# Minibinder variants against a Bacillota acetyltransferase

A tyrosine on one helix of the target, an acetyltransferase from Bacillota, stood out at this site, where it lay against both a tryptophan and a phenylalanine of the 70-residue starting minibinder. All structures and changes in binding described here were computed, and none was measured.

Target sequence: MAEDKEIEEYVQAYNIAFPEKPWSVEGVKYFMLSKLWAVGTTLSAFDKGKIAGSIMLYWNEDKNANGEINRAYTEQIFVMPKWRGKGLATALISRGMSYLAGKGMDESQLELRATNENALNLYKKLGYKVTKSESIIERII

Starting binder: SLEDLDNAFRDSPEAERLRARIRRAVARGTGEQRARIERLVDELARAETVGEWQDAFSELVEVMEEVERQ

Co-folded model of the target and the binder:
Amino acid sequence: MAEDKEIEEYVQAYNIAFPEKPWSVEGVKYFMLSKLWAVGTTLSAFDKGKIAGSIMLYWNEDKNANGEINRAYTEQIFVMPKWRGKGLATALISRGMSYLAGKGMDESQLELRATNENALNLYKKLGYKVTKSESIIERII
Amino acid sequence: SLEDLDNAFRDSPEAERLRARIRRAVARGTGEQRARIERLVDELARAETVGEWQDAFSELVEVMEEVERQ
């Protein structure tokens, strides 16, 4: 996601999916200066040039170098309303896992409130398990 | 101190401009503002998630804008 137009389209889709905590074009541009983005990427699906869904993939290189496993994060997962219920979230996660496996990651985490039962059930079917933290789920890659 | 400033961001001309803005804010701020900025820079360098990064950065911008309005 390198051009201003791509960032604007991502932000528009993101804010529809996550209206409680909107993100700005400037905020995304600043995040792209972070160390997390230095190893991070987005995988997006498109329908006629418009984002249908997206997943963000990244990890902390320093923590992994000092740890027992290589952990990544699969975050900011969304599917636009028109595309929900058609397996797109599953496809995005599956491709994300293949990408992370190719990078040598052992597991992936994401934050999800346990009270979001529909999302939790989907992630459980995809192999995620709830950790000791109520808001953190993870999957072996 | 700002020892973590180089570690908080990637190496690019855009990041260097942001580092310069942060250094100016530290130079102009009160002792309390400087301490907050230094803590937030350390938090950015240690952030593991987008949420942690966004929270620290939003607060950093707020403090810098306070200093810049003085």
């Amino acid at each position: 996601m390198a051009e201003d137009k791509e960032i604007e389209e991502y932000v528009q889709a993101y804010n529809i999916a996550f209206p409680e905590k909107p993100w700005s074009v400037e905020g995304v541009k600043y995040f792209m200066l972070s160390k997390l983005w230095a190893v991070g990427t987005t995988l997006s699906a498109f329908d006629k040039g418009k984002i249908a869904g997206s997943i963000m993939l990244y990890w902390n290189e320093d923590k992994n170098a000092n740890g027992e496993i290589n952990r990544a994060y699969t975050e900011q997962i969304f599917v636009m309303p028109k595309w929900r219920g058609k397996g797109l979230a599953t496809a995005l996660i599956s491709r994300g896992m293949s990408y992370l496996a190719g990078k040598g990651m052992d597991e992936s985490q994401l934050e999800l409130r346990a009270t979001n039962e529909n999302a939790l059930n989907l992630y459980k079917k995809l192999g995620y398990k709830v950790t000791k933290s109520e808001s953190i789920i993870e999957r072996i890659i | 101190s700002l020892e973590d400033l180089d570690n908080a961001f990637r190496d690019s001309p855009e990041a260097e401009r942001l580092r310069a803005r942060i250094r100016r804010a530290v130079a102009r701020g009160t002792g309390e503002q400087r301490a907050r900025i230094e803590r937030l820079v350390d938090e950015l360098a240690r952030a593991e998630t987008v949420g942690e990064w966004q929270d620290a950065f939003s607060e950093l911008v707020e403090v810098m804008e306070e200093v810049e309005r003085q």

That tyrosine was target Y30, contacted by W53 and F57 in the binder's helix 3. Binder V50 sat against target W23, F31 and Y58, while an early binder loop ran past target L33. Each variant was made from the working design, the best found up to that point, and compared with it.

1. S to W at position 12. Predicted binding by this variant trailed that of the working design. The loop serine had only grazed target L33, whereas tryptophan packed against it. However, binder R10 lost its packing on L33, and hydrogen bonds to target N60 and Y73 disappeared. The large ring may have displaced a neighbour more than it added useful surface.

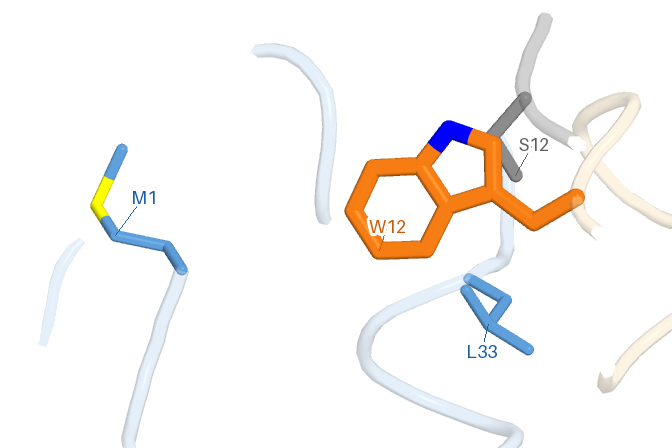
S to W at position 12 near target M1 and L33, with the old side chain in gray, the new one in orange and target residues in blue. Dashes in these pictures mark polar contacts in a single prediction; the discussion ignores those that don't recur across predictions.

2. With R to D at position 10, the binder was expected to bind much as before. Aspartate gave up the loop arginine's hydrogen bond to the target M32 backbone and its packing on A38, but kept both packing and a backbone hydrogen bond with L33. Tolerance of a charge reversal suggested that the main chain mattered more here.

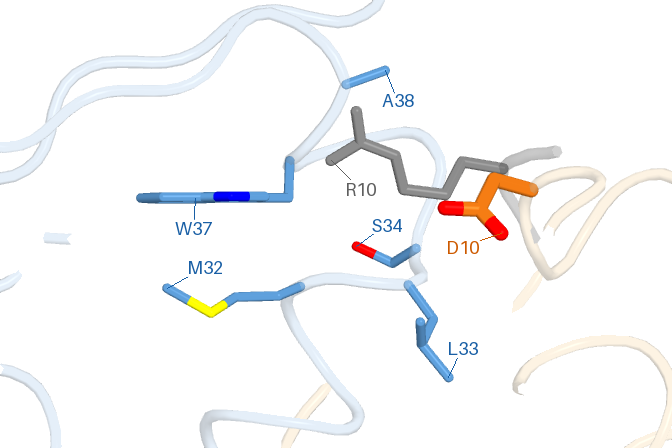
R to D at position 10, shown with target M32, L33 and A38.

3. D to N at position 55 gave a variant predicted to bind about as tightly as the working design. The aspartate in helix 3 had no stable partner, and asparagine merely brushed target K21. Removing the charge thus had little interaction to disturb.

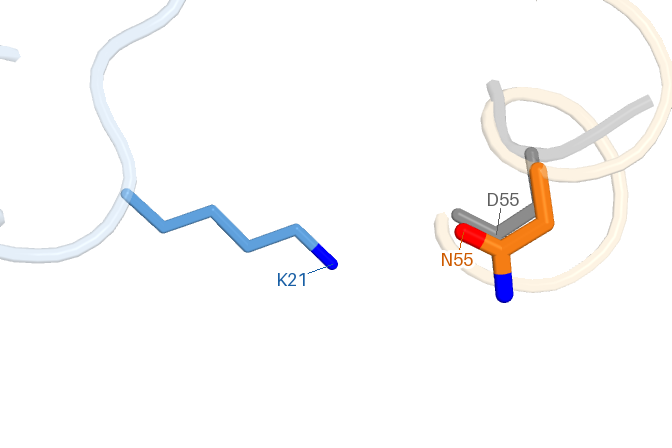
D to N at position 55, beside target K21.

4. With F to L at position 9, the modelled complex was about as stable as before. Phenylalanine had packed on target L33, and leucine packed on both L33 and S34. Contacts elsewhere came and went without net benefit. At this stage, another nonpolar side chain could apparently stand in for the ring in this loop.

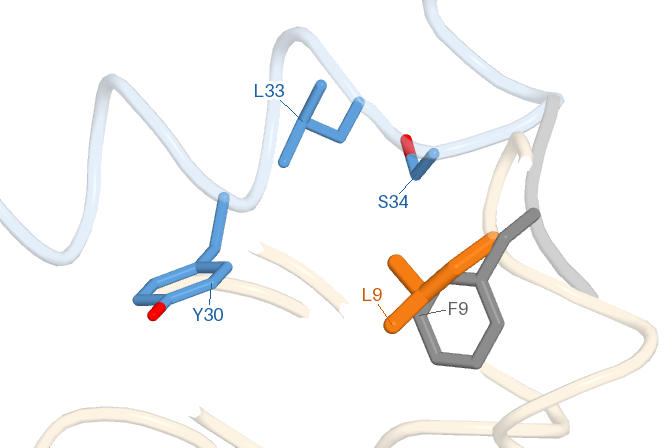
F to L at position 9, with target Y30, L33 and S34.

5. The variant with V to F at position 50 showed poorer predicted binding. Like valine, phenylalanine packed on target W23, F31 and Y58 at the start of helix 3 and kept the backbone hydrogen bond to Y58. It also reached Q76, but binder Q54 lost its packing on W23. The ring probably crowded a pocket that valine already filled adequately.

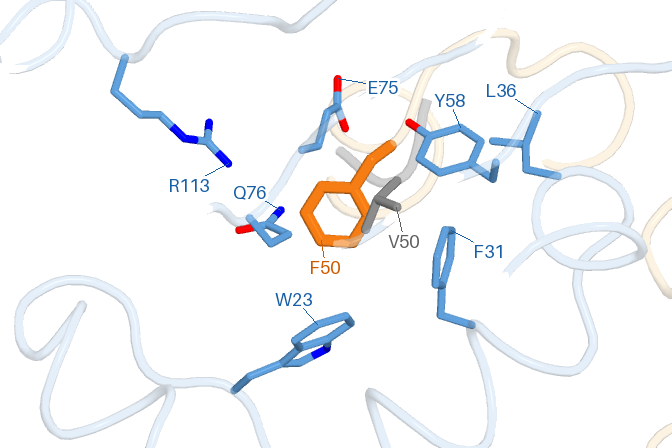
V to F at position 50, among target W23, F31, Y58 and Q76.

6. After V to W at position 50, computed binding fell behind that of the working design. Tryptophan likewise kept valine's contacts and added target Q76, while binder Q54 again came away from W23. The same pattern with both aromatics supported a size limit, despite the aromatic lining of the pocket.

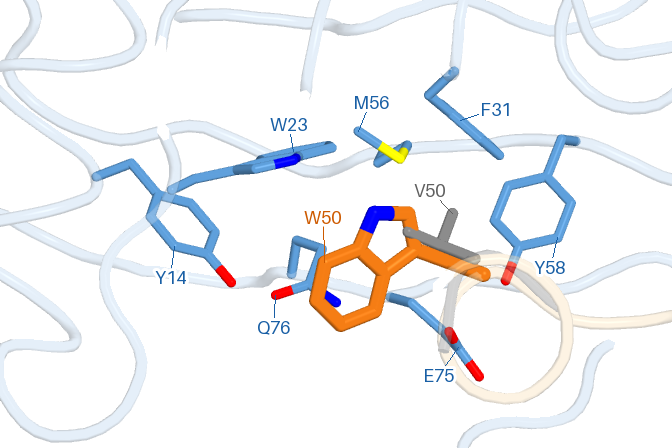
V to W at position 50, surrounded by target W23, F31, Y58 and Q76.

7. With A to S at position 47, the binder was predicted to hold the target just as before. Both residues hydrogen-bonded to target N60 through the backbone of the loop preceding helix 3. That bond needed no particular side chain, and the added hydroxyl found no partner.

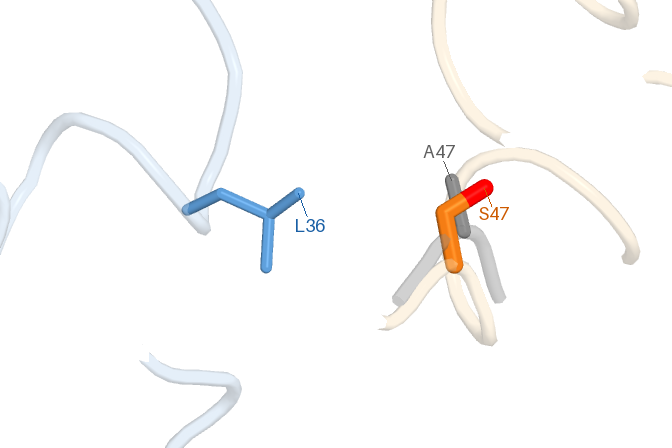
A to S at position 47, near target L36.

8. A to L at position 8 gave a variant predicted to bind more tightly, and it became the working design. Alanine had only skimmed target S34 and K35, and leucine made similarly faint contact with these and L33. The gains lay nearby: binder F9 now packed on Y30 and S34, and binder E14 made a backbone hydrogen bond to Y30. Contacts with target N60 and Y73 were lost. Leucine may have helped indirectly, by settling the loop against the target helix.

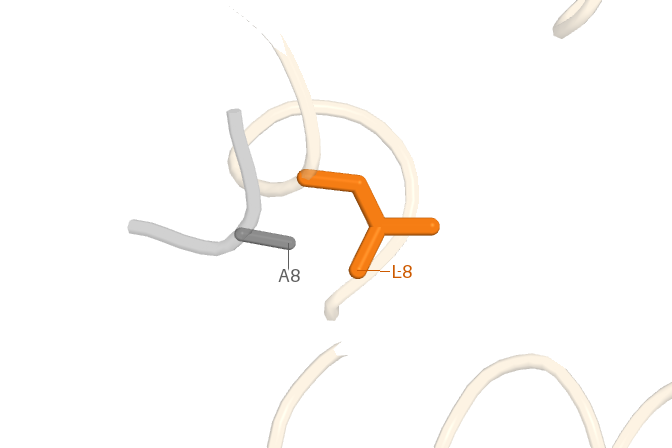
A to L at position 8, with no target residue close enough to be drawn.

9. With F to Y at position 9, the complex was computed to be less stable than with the new working design. Phenylalanine had packed on target Y30, L33 and S34. Tyrosine left Y30, reached K35 and A38, and made a backbone hydrogen bond with L33, while binder R10 lost its bond to the M32 backbone. The hydroxyl may have been hard to accommodate beside Y30, forcing the ring elsewhere.

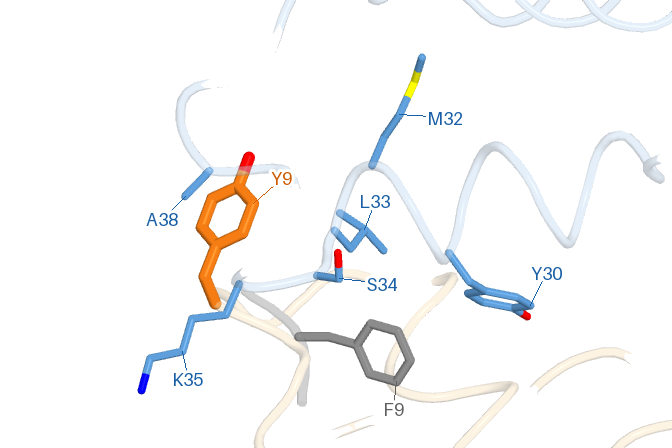
F to Y at position 9, with target Y30, L33, S34, K35 and A38.

10. The variant with E to D at position 14 showed essentially unchanged predicted binding. Aspartate, in helix 1, retained glutamate's packing and backbone hydrogen bond with target Y30, and added packing and a salt bridge with K29. The new ion pair brought no evident benefit, perhaps because water competed for both charges.

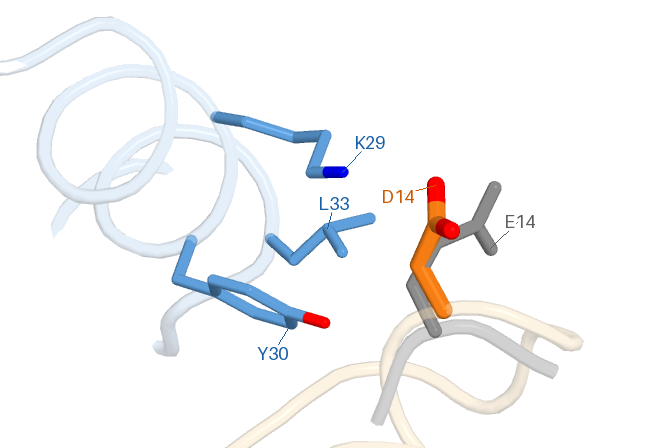
E to D at position 14, beside target K29, Y30 and L33.

11. With W to K at position 53, predicted binding dropped below that of the working design. Tryptophan had spanned target Y30, F31, S34 and L36 from helix 3, but lysine reached only F31 and L36. Binder F9 and E14 also lost their hold on Y30. A thin, charged chain was probably a poor substitute for a broad ring on this largely nonpolar surface.

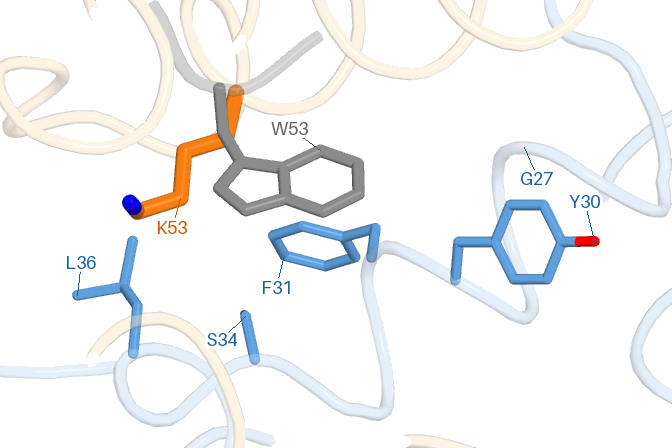
W to K at position 53, facing target Y30, F31, S34 and L36.

12. After E to M at position 14, the binder was expected to bind about as avidly as before. Methionine preserved the packing and backbone hydrogen bond with target Y30 and also lay against K29 and L33. Since glutamate, aspartate and methionine fared alike, their shared contacts with Y30 seemed to matter more than charge.

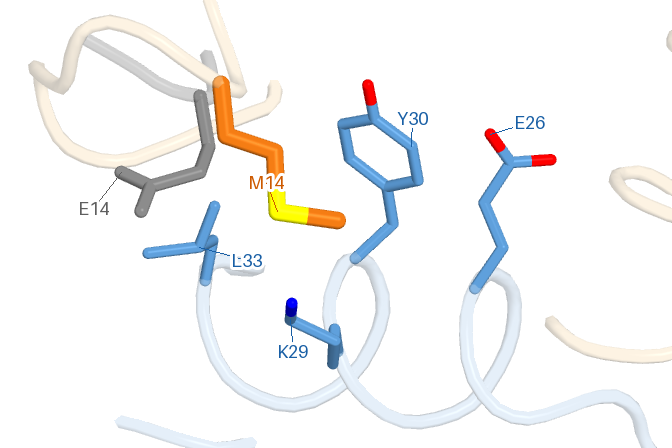
E to M at position 14, with target K29, Y30 and L33.

13. F to H at position 9 gave a variant predicted to bind less tightly. Histidine kept phenylalanine's packing on target Y30, L33 and S34 and added a hydrogen bond to the Y30 backbone, so its own contacts did not explain the decline. Taken with the tyrosine and the earlier, tolerated leucine, it suggested that burying a polar group here carried a cost.

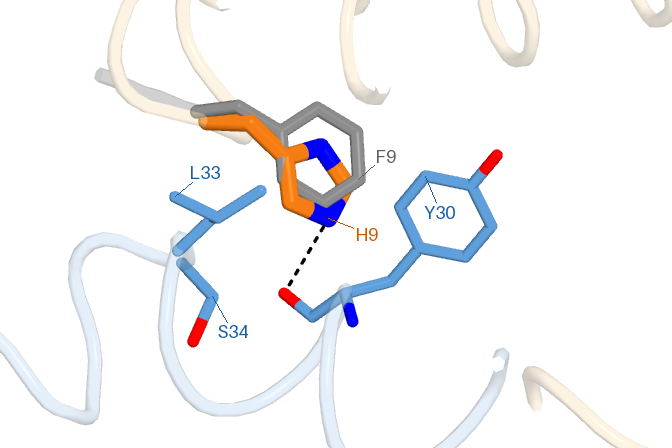
F to H at position 9, against target Y30, L33 and S34.

14. With A to K at position 47, the modelled complex remained about as stable. Alanine and lysine both made only glancing contact with target L36, and the added charge found no partner. As with serine, the side chain at this loop position appeared to contribute little.

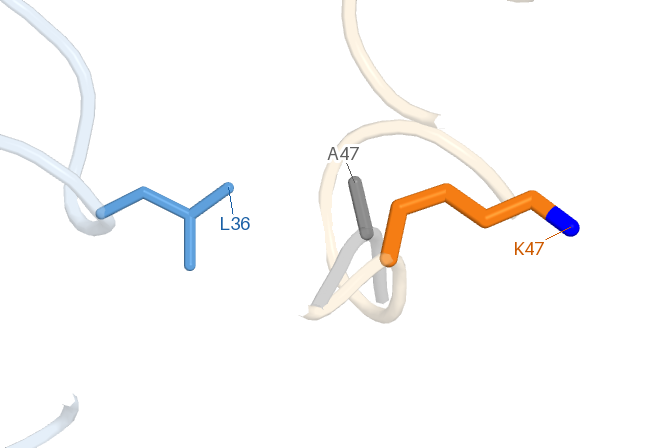
A to K at position 47, alongside target L36.

15. The variant with L to H at position 18 showed much poorer predicted binding. Leucine had packed on target Y30 from helix 1. Histidine still packed there and added a hydrogen bond, but binder E14 lost both its packing and its backbone bond with Y30. The polar ring probably upset the nonpolar fit around the tyrosine, at a cost well beyond what its hydrogen bond returned.

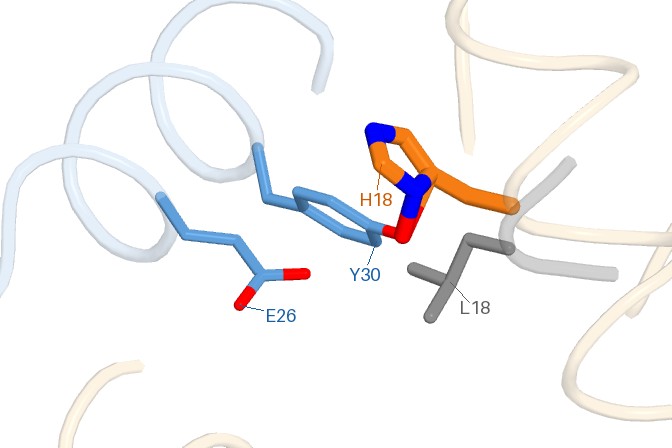
L to H at position 18, next to target E26 and Y30.

16. With Q to M at position 54, predicted binding resembled that of the working design. Glutamine, in helix 3, had packed on target K21 and W23 and hydrogen-bonded to R113 and the P22 backbone. Methionine kept W23 and packed on G27 and V28 instead. Nonpolar contact from a similarly long chain may have offset the lost bonds.

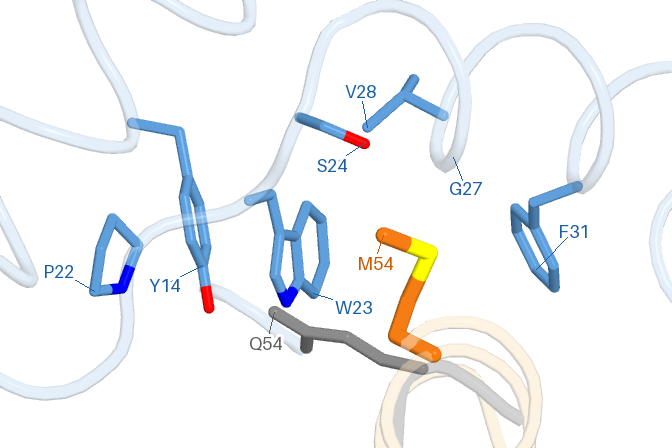
Q to M at position 54, with target P22, W23, G27 and V28.

17. With E to R at position 52, the binder was predicted to bind more avidly, and this change joined L8 in the working design. The glutamate in helix 3 had no lasting target contact, whereas arginine packed on target E111 and formed a salt bridge with it. Binder D55 also paired with target R113, which Q54 released. Reversing the charge plausibly turned repulsion from E111 into attraction.

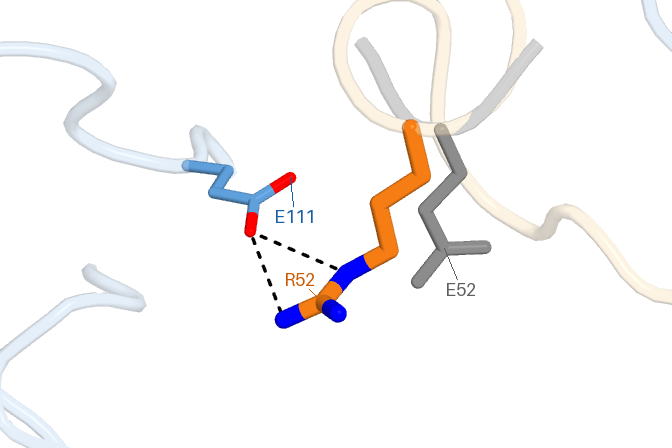
E to R at position 52, facing target E111.

18. After Q to V at position 54, the complex was computed to be less stable. Glutamine had by then been hydrogen-bonding to target Y14 and packing on W23, and valine kept only the packing. Unlike methionine, it gained nothing in exchange. Its short, branched side chain probably lacked the reach, and valine is also less suited to a helix.

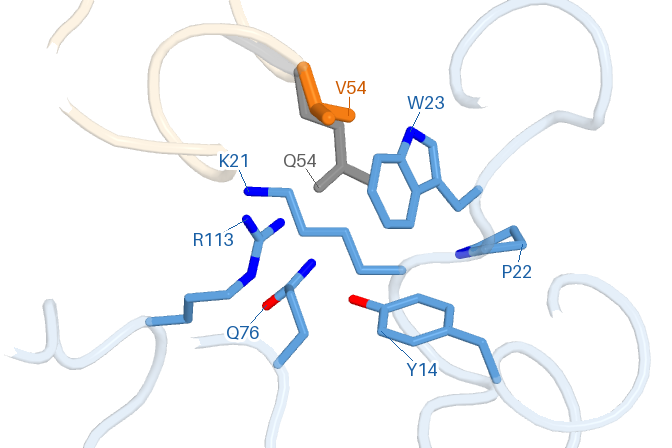
Q to V at position 54, with target Y14, W23 and R113.

The best design overall carried A to L at position 8 and E to R at position 52. It was predicted to bind far better than the starting binder, and its interface was modelled with confidence.

Final binder: SLEDLDNLFRDSPEAERLRARIRRAVARGTGEQRARIERLVDELARAETVGRWQDAFSELVEVMEEVERQ

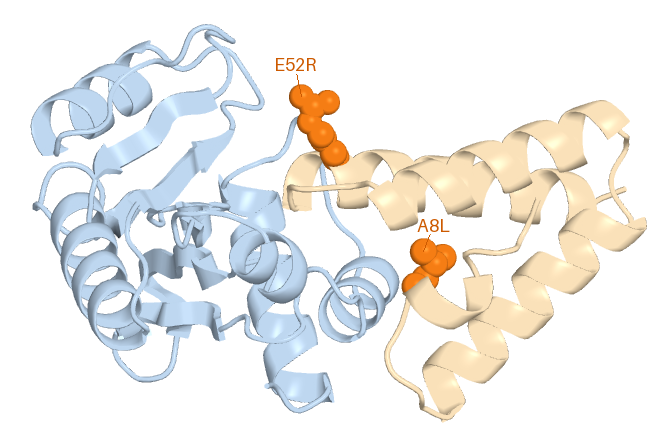
The whole final complex, with the target in pale blue, the binder in pale orange and the side chains that differ from the start as orange spheres.

For this target, the predictions favored a nonpolar cluster around target Y30: phenylalanine at binder position 9, leucine at 18 and tryptophan at 53, accompanied by F57, which was never varied. Leucine at 8 appeared to support this cluster indirectly. The pocket formed by target W23, F31 and Y58 suited a compact valine at 50, and position 54 suited a long, flexible side chain such as glutamine or methionine. Arginine at 52 supplied a favored positive charge opposite target E111. Positions 10, 14, 47 and 55 tolerated the replacements tried, although D55 was tested only before it formed salt bridges with target K21 and R113.

The predictions disfavored tryptophan at 12, large aromatics at 50, lysine at 53 and valine at 54. They also argued against tyrosine or histidine at 9 and, most strongly, histidine at 18: near target Y30, an extra hydrogen bond did not appear to repay the loss of a nonpolar side chain.